The target is a carbohydrate-binding domain-containing protein from Alistipes: MKTIFIPLFALWMCSIRPAAAQESVTVSFSNPVLQESKFIQASTNLQGIYALETLVTGKIAGKRYRLDLVHVADGRENRRMSMNESVCASDTLEFFLASRPVGADSVCIALRSPIERICTLGITGTDRCILMETFPEQTPTTDKAIPVAAFCQGEPIEIPLPDGSVFRGLHYCSVRDGHLHPSKWHERFKLKDYLYFEIYFTDTPTTGK

The starting design is a 77-residue minibinder: MKKLEVKLKYIQYDEKGRISPLPKGAVIHIEVADDEDIVDAAFDKADEIIKELKKYFGVDDDDDDNSTINLTIKELD

Predicted complex (target, then binder):
Amino acid sequence: MKTIFIPLFALWMCSIRPAAAQESVTVSFSNPVLQESKFIQASTNLQGIYALETLVTGKIAGKRYRLDLVHVADGRENRRMSMNESVCASDTLEFFLASRPVGADSVCIALRSPIERICTLGITGTDRCILMETFPEQTPTTDKAIPVAAFCQGEPIEIPLPDGSVFRGLHYCSVRDGHLHPSKWHERFKLKDYLYFEIYFTDTPTTGK
Amino acid sequence: MKKLEVKLKYIQYDEKGRISPLPKGAVIHIEVADDEDIVDAAFDKADEIIKELKKYFGVDDDDDDNSTINLTIKELD
Repeated sequence: MKTIFIPLFALWMCSIRPAAAQESVTVSFSNPVLQESKFIQASTNLQGIYALETLVTGKIAGKRYRLDLVHVADGRENRRMSMNESVCASDTLEFFLASRPVGADSVCIALRSPIERICTLGITGTDRCILMETFPEQTPTTDKAIPVAAFCQGEPIEIPLPDGSVFRGLHYCSVRDGHLHPSKWHERFKLKDYLYFEIYFTDTPTTGK
Repeated sequence: MKKLEVKLKYIQYDEKGRISPLPKGAVIHIEVADDEDIVDAAFDKADEIIKELKKYFGVDDDDDDNSTINLTIKELD
């Protein structure tokens, strides 16, 4: 009796893309709303809209990239969605992001790079969430996933005031300035339900395939 | 005396356009005289708190150009 061994590794290899060769990159952030008119700034404030521009700069021209949206629910990765997959046209890759809360339990996310894509996602406590920078643990490199933005709450904080009362609020900078990968935010900062965006590079095949 | 629940949302950006170090979002409970305007009292309390937070975090910002104060005021029984 012949055992037919179909090469399962061929099917497995089709689902896995090798990481790009290691290159250092720079990730930088800006808030495009602050350069707008007072009317536009007031409109974004009234609607709870946040905006973020993220730039990834380095030896990335010709590399393929995938931008993922990751939903952490109950402190665990619940869902990962590819928002874009393309080839870097230059050594600079730019993402524009905006968020608008939809009631207390959903967020509308716009992403442009350069085609705009819009989705609405379930996230609890959206009135306490912001769109925020993601400072890296280590120098970002093209052989690892690189966080580029997050939509999250802040770390709870208590500050005694001079009148003997206690201020209780959310401190977003302690999360950002913690320099931790967003997958670790639940354990470190007790964040339960949030989104983060990360990019992954692969080298483009050079054999014309 | 009236008892108020005030939800404070305060957003400020630093000079580089990054979220400032001040914490945001708080629930505050205040007592107000029966003849006092509750909106004025809530904003006065919020301004006091923001001033103290600026002292706590060492933020010298007499000009709040990049800040927003949003209050939700609820009178409690």

The site combines greasy side chains with exposed backbone. The binder's second strand pairs with target L170, while its helix lies against target I159, P162 and F167. A binder loop reaches target N31, L34, I130 and R176. All the structures and outcomes here come from computed models of the complex, not from measurements. Each round makes one or two swaps in the best design so far, called the template.

Round 1. In terms of binding, is R18K with E52W an improvement or a regression?

Prediction: Neither, so the template stays. In the binder's helix, tryptophan keeps glutamate's contact with target P162, adds L161 and hydrogen-bonds to the backbone of P160. The new loop lysine rests against target E133, which arginine only grazed. Binder K9 loses its bond to target D127, perhaps offsetting these gains.

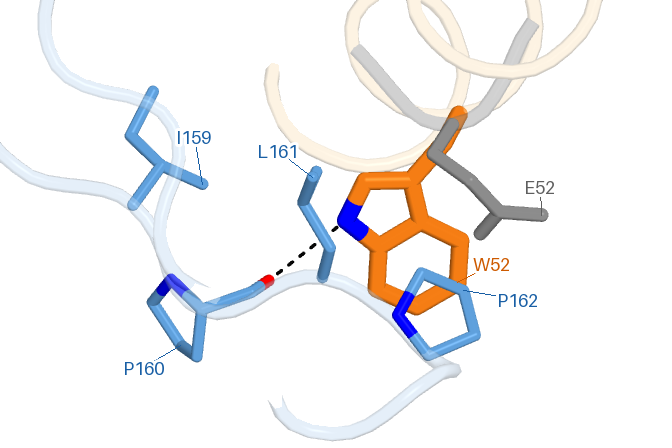
E52W beside target I159, P160, L161 and P162, with the old side chain gray, the new one orange and target residues blue. Only one of the repeated predictions is pictured each time, with dashes for its possible hydrogen bonds; the description keeps to bonds found in a majority of the models.

Round 2. Will the target be bound less tightly after A26G?

Prediction: No, about as tightly, and the swap is not kept. Removing this second-strand methyl group gives up most of the contact with target F167, while binder N66 picks up target L34. The methyl appears dispensable.

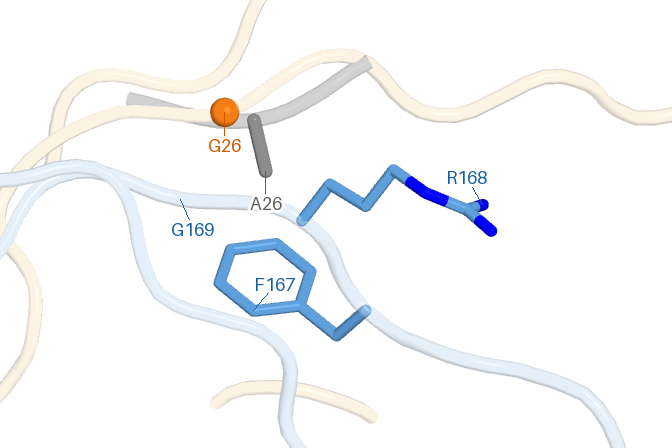
A26G beside target F167, R168 and G169.

Round 3. Would a variant with Y13F and R18E outcompete the template?

Prediction: No, plausibly it would lose. In the template's loop, Y13 lies against target N31 and L34, and R18 skims target E133. A glutamate there might repel E133, but the variant cannot be placed reliably, so no contacts show which swap is responsible.

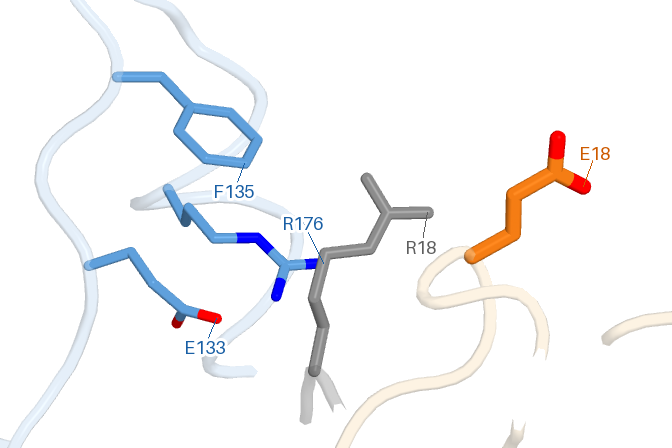
R18E, with the variant overlaid on the template's pose, near target E133, F135 and R176.

Round 4. Is K24D with K45P a step forward or back for binding?

Prediction: Neither, and the template stands. Aspartate preserves the strand's backbone bond to target L170 and adds a hydrogen bond to Y172. Proline removes the helix's salt bridge to target D163, and binder K9 lets go of target D127. The effects may cancel, or each may be small.

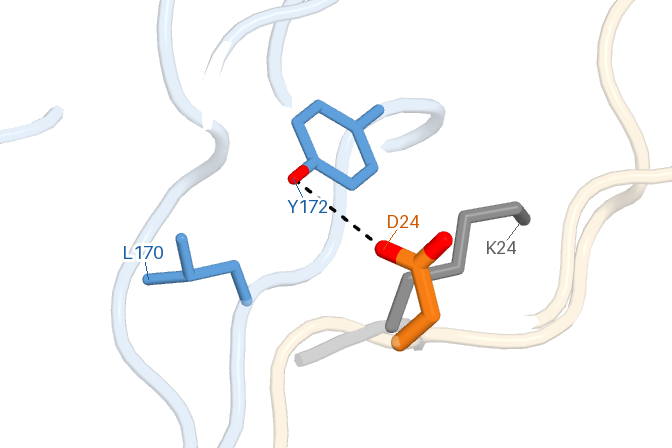
K24D beside target L170 and Y172.

Round 5. Will P23Y and Y56L loosen the binder's hold?

Prediction: Yes, it binds less tightly, and both are dropped. Binder P23 nestles against target I157, F167 and H171, whereas tyrosine finds no lasting partner. Leucine at 56 still reaches target I159. That points toward position 23, though the swaps are not tested separately.

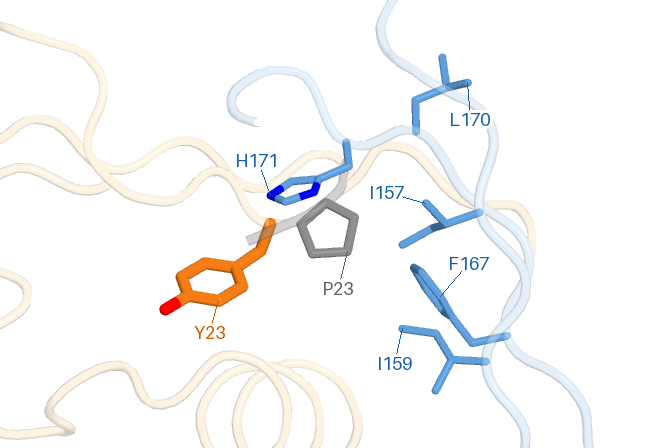
P23Y among target I157, I159, F167, L170 and H171.

Round 6. Would K24V with V27T beat the template to the target?

Prediction: Yes, plausibly by a wide margin, and this becomes the template. Binder K24 bonded to the backbone of target L170 and leaned on Y172; valine instead sits against F167, L170 and H171. A branched, nonpolar side chain suits both a strand and this largely greasy patch. Position 27 goes from brushing target R168 to no stable contact, making valine the likelier contributor, though neither swap is isolated.

Elsewhere, binder K7 gains a salt bridge to target D127, and binder K9 gains hydrogen bonds to target Y50 and the C129 backbone. Binder P23 and L53 both leave target F167.

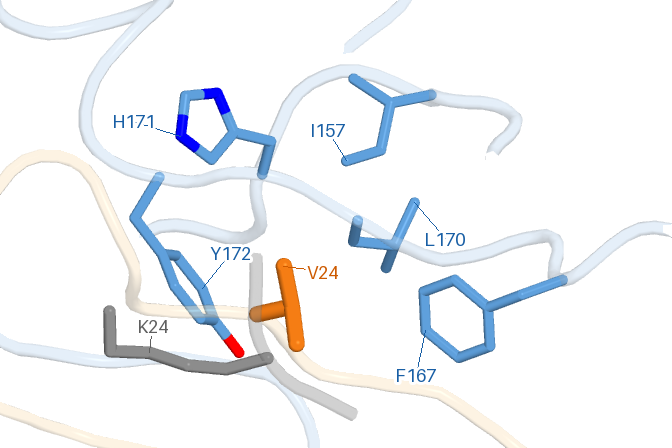
K24V among target I157, F167, L170, H171 and Y172.

Round 7. Does S20A improve binding or set it back?

Prediction: Neither, so serine stays. Both side chains only graze target C173, suggesting that this loop hydroxyl contributes little. Neighboring binder I19 loses some packing without an evident penalty.

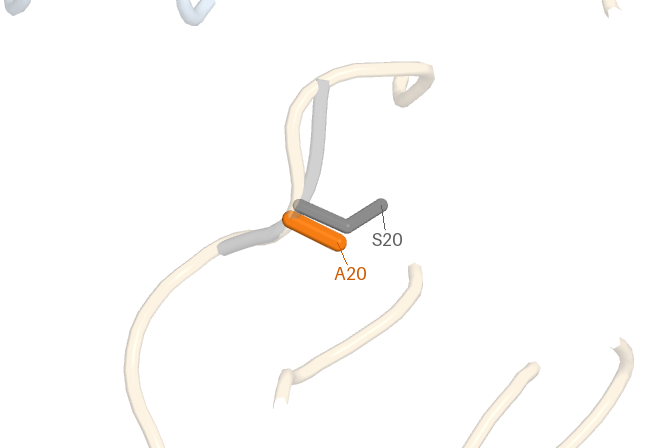
S20A, with no target residue near enough to draw.

Round 8. Will the target be held less tightly after P23A?

Prediction: No, about equally, and the template is unchanged. Binder P23 now holds target Y172 through a backbone hydrogen bond, which alanine keeps while also touching that residue. The proline ring seems unnecessary in this arrangement.

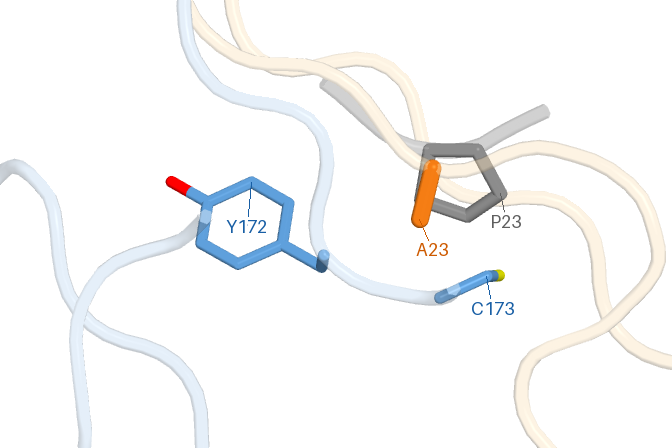
P23A beside target Y172 and C173.

Round 9. Would K9L with Y13H outcompete the template?

Prediction: No, plausibly it would lose badly. From the binder's first strand, K9 hydrogen-bonds to target Y50 and the backbones of D127 and C129. Leucine's side chain cannot do this and settles against target Y172. Histidine at 13 keeps target L34 but loses N31, as does binder G17. The missing polar contacts are a likely cause, with either swap potentially to blame.

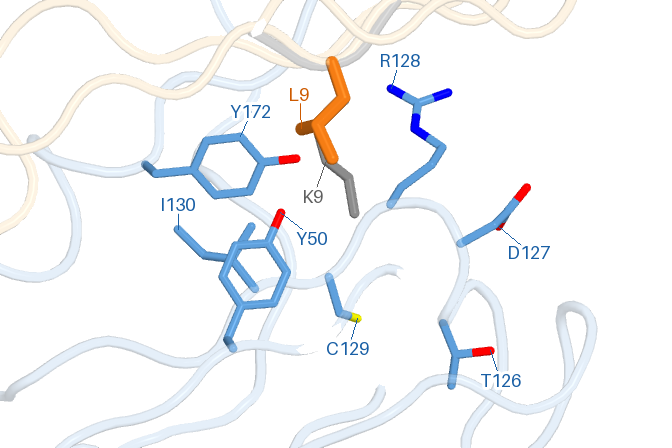
K9L near target Y50, D127, R128, C129 and Y172.

Round 10. For binding, are K9H and G17F together an improvement or a regression?

Prediction: A regression, so neither is kept. Histidine merely brushes target D127 where lysine made its hydrogen bonds. Binder position 17 trades a backbone bond with target N31 for one with R176, and the binder shifts on the target. Losing either lysine's reach or glycine's flexibility could explain the result.

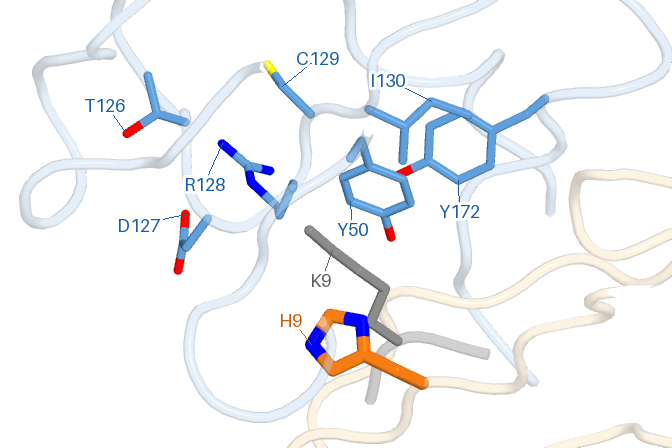
K9H near target Y50, D127, R128 and C129.

Round 11. Will I19Q and F57L weaken binding?

Prediction: Yes, greatly, and the template stays. Binder I19 fits among target I130, M132, Y172, C173 and R176. Glutamine keeps the backbone bond to R176 and adds a bond to the backbone of target L131, but loses that packing. Leucine at 57 still meets target H171. Lost nonpolar contact at 19 is the likelier explanation, although F57L may contribute.

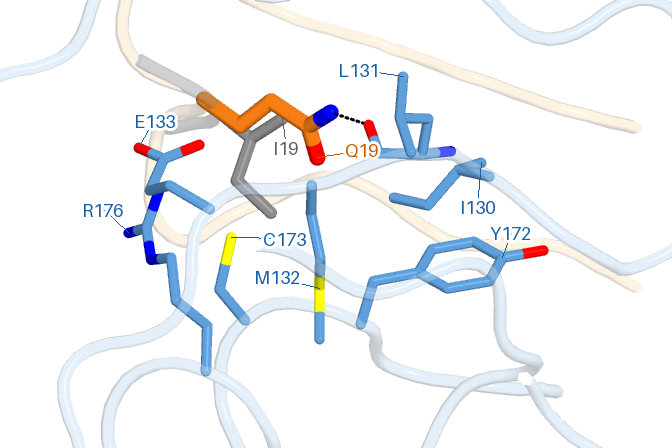
I19Q among target I130, L131, M132, Y172, C173 and R176.

Round 12. Would K9N with Y13F win the target from the template?

Prediction: No, it would plausibly fall far behind. Asparagine retains the bond to target D127's backbone but misses Y50 and C129, suggesting that polarity without lysine's length and charge is insufficient. Phenylalanine keeps target L34 and exchanges N31 for Y50. Binder G17 and I19 also lose contacts, and the blame cannot be assigned to one swap.

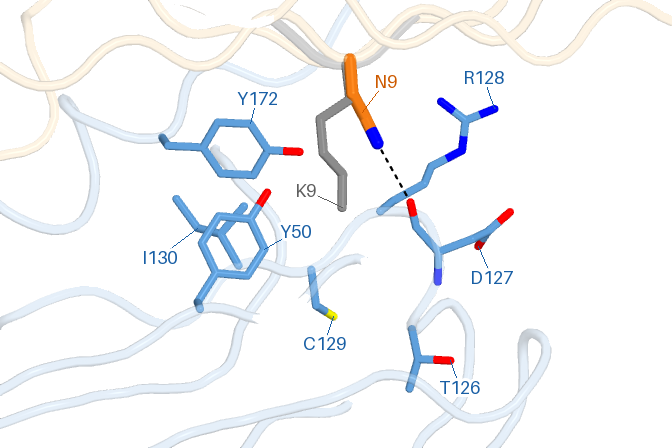
K9N near target Y50, D127, R128 and C129.

Round 13. Is G25A a gain or a loss for binding?

Prediction: A gain, and it joins the template. Alanine keeps glycine's backbone bond to target L170 and adds packing against R128 and Y172. This swap comes alone, so it earns the credit. Its methyl probably fills a small gap and may also steady the binder's second strand.

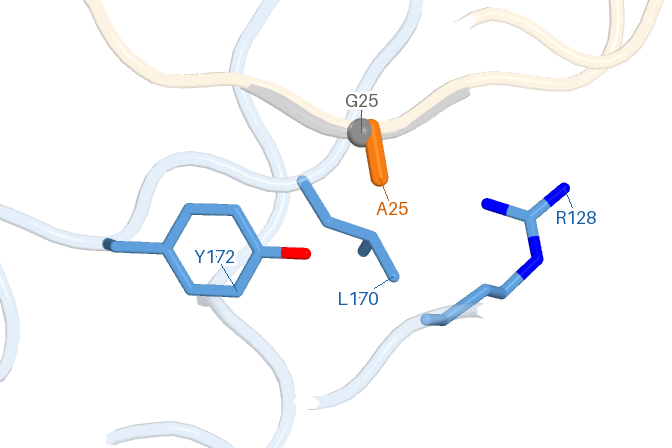
G25A beside target R128, L170 and Y172.

Round 14. Will the target be bound less tightly after I19Y?

Prediction: No, about as tightly, so isoleucine stays. Tyrosine gives up packing with target Y172, C173 and R176 but retains I130 and M132. Like glutamine, it bonds to the backbone of target L131. The comparison suggests that a substantial nonpolar surface matters more here than that hydrogen bond.

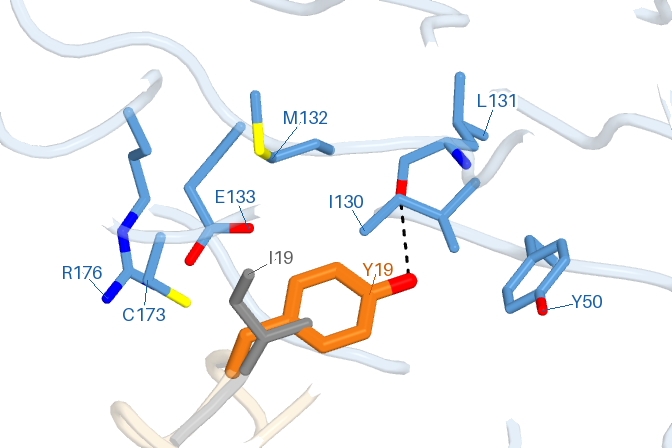
I19Y among target I130, L131, M132, C173 and R176.

Round 15. Would P21L with A26G outcompete the template?

Prediction: Plausibly not; they look evenly matched, and neither swap is kept. Binder position 21 bonds to target H171 through its backbone, which leucine also supplies. Glycine at 26 largely releases target F167, while binder L8 gains contact with it.

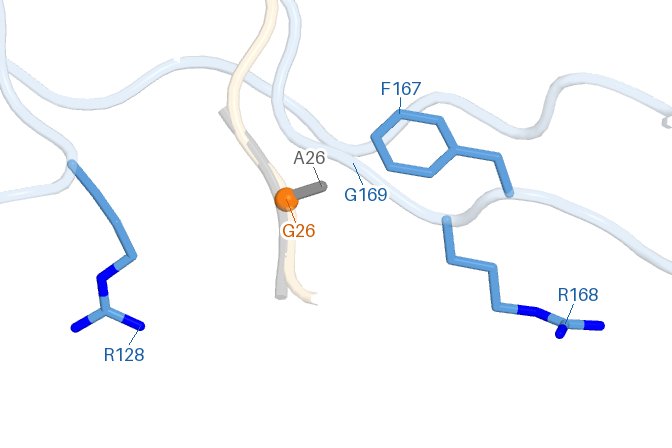
A26G, from the paired swap, beside target R128, F167, R168 and G169.

Round 16. On this template, does A26G alone help or hurt binding?

Prediction: Neither; it performs on par, and alanine stays. Position 26 again loses most of its contact with target F167. Binder L8 meets that ring, and binder E48 and I49 reach target P162 and L161 respectively, possibly compensating.

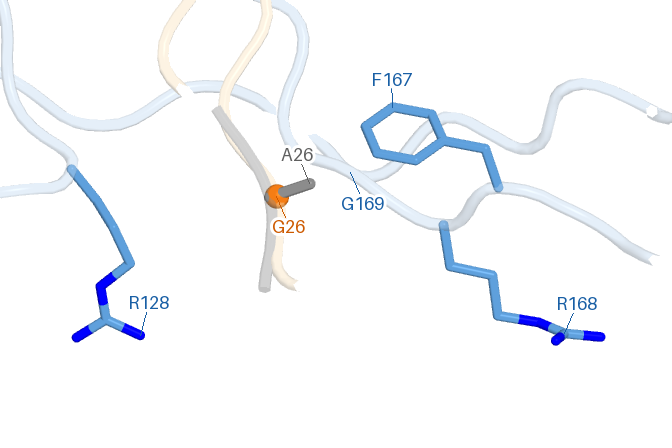
A26G alone beside target R128, F167, R168 and G169.

The best design carries K24V, V27T and G25A, has a confidently modeled interface, and is predicted to bind far better than the start: MKKLEVKLKYIQYDEKGRISPLPVAATIHIEVADDEDIVDAAFDKADEIIKELKKYFGVDDDDDDNSTINLTIKELD

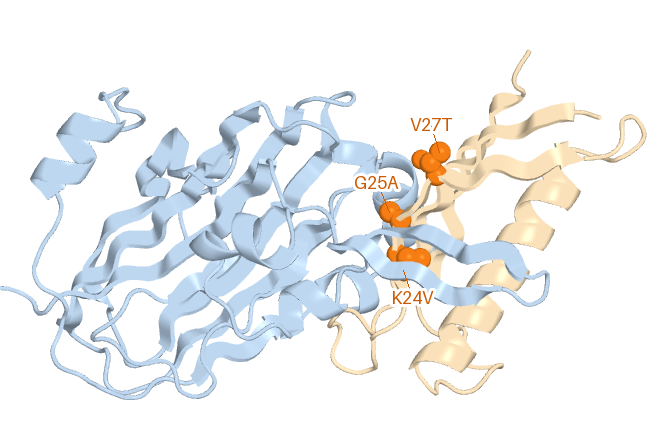
The final complex, with the target pale blue, the binder pale orange and side chains that differ from the start as orange spheres.

For this target, the predictions favor a binder strand paired with target L170 and bearing compact nonpolar side chains. Alanine at 25 fits against target R128 and Y172. Valine at 24, introduced together with T27, covers target F167, L170 and H171. Alongside, the binder's helix lays I49, L53, Y56 and F57 over the patch formed by target I157, I159 and F167.

The models also favor lysine at binder position 9, reaching target Y50 and the D127 and C129 backbones, and a sizable hydrophobic residue at 19, either isoleucine or tyrosine, against target I130 and M132. Binder Y13 and G17 are worth preserving beside target N31, while positions 20, 21, 23 and 26 tolerate some change.

The swaps to avoid appear to be shorter or uncharged residues at 9, glutamine at 19, glutamate at 18 and, in the starting arrangement, tyrosine at 23. Each of those warnings is an inference from paired swaps.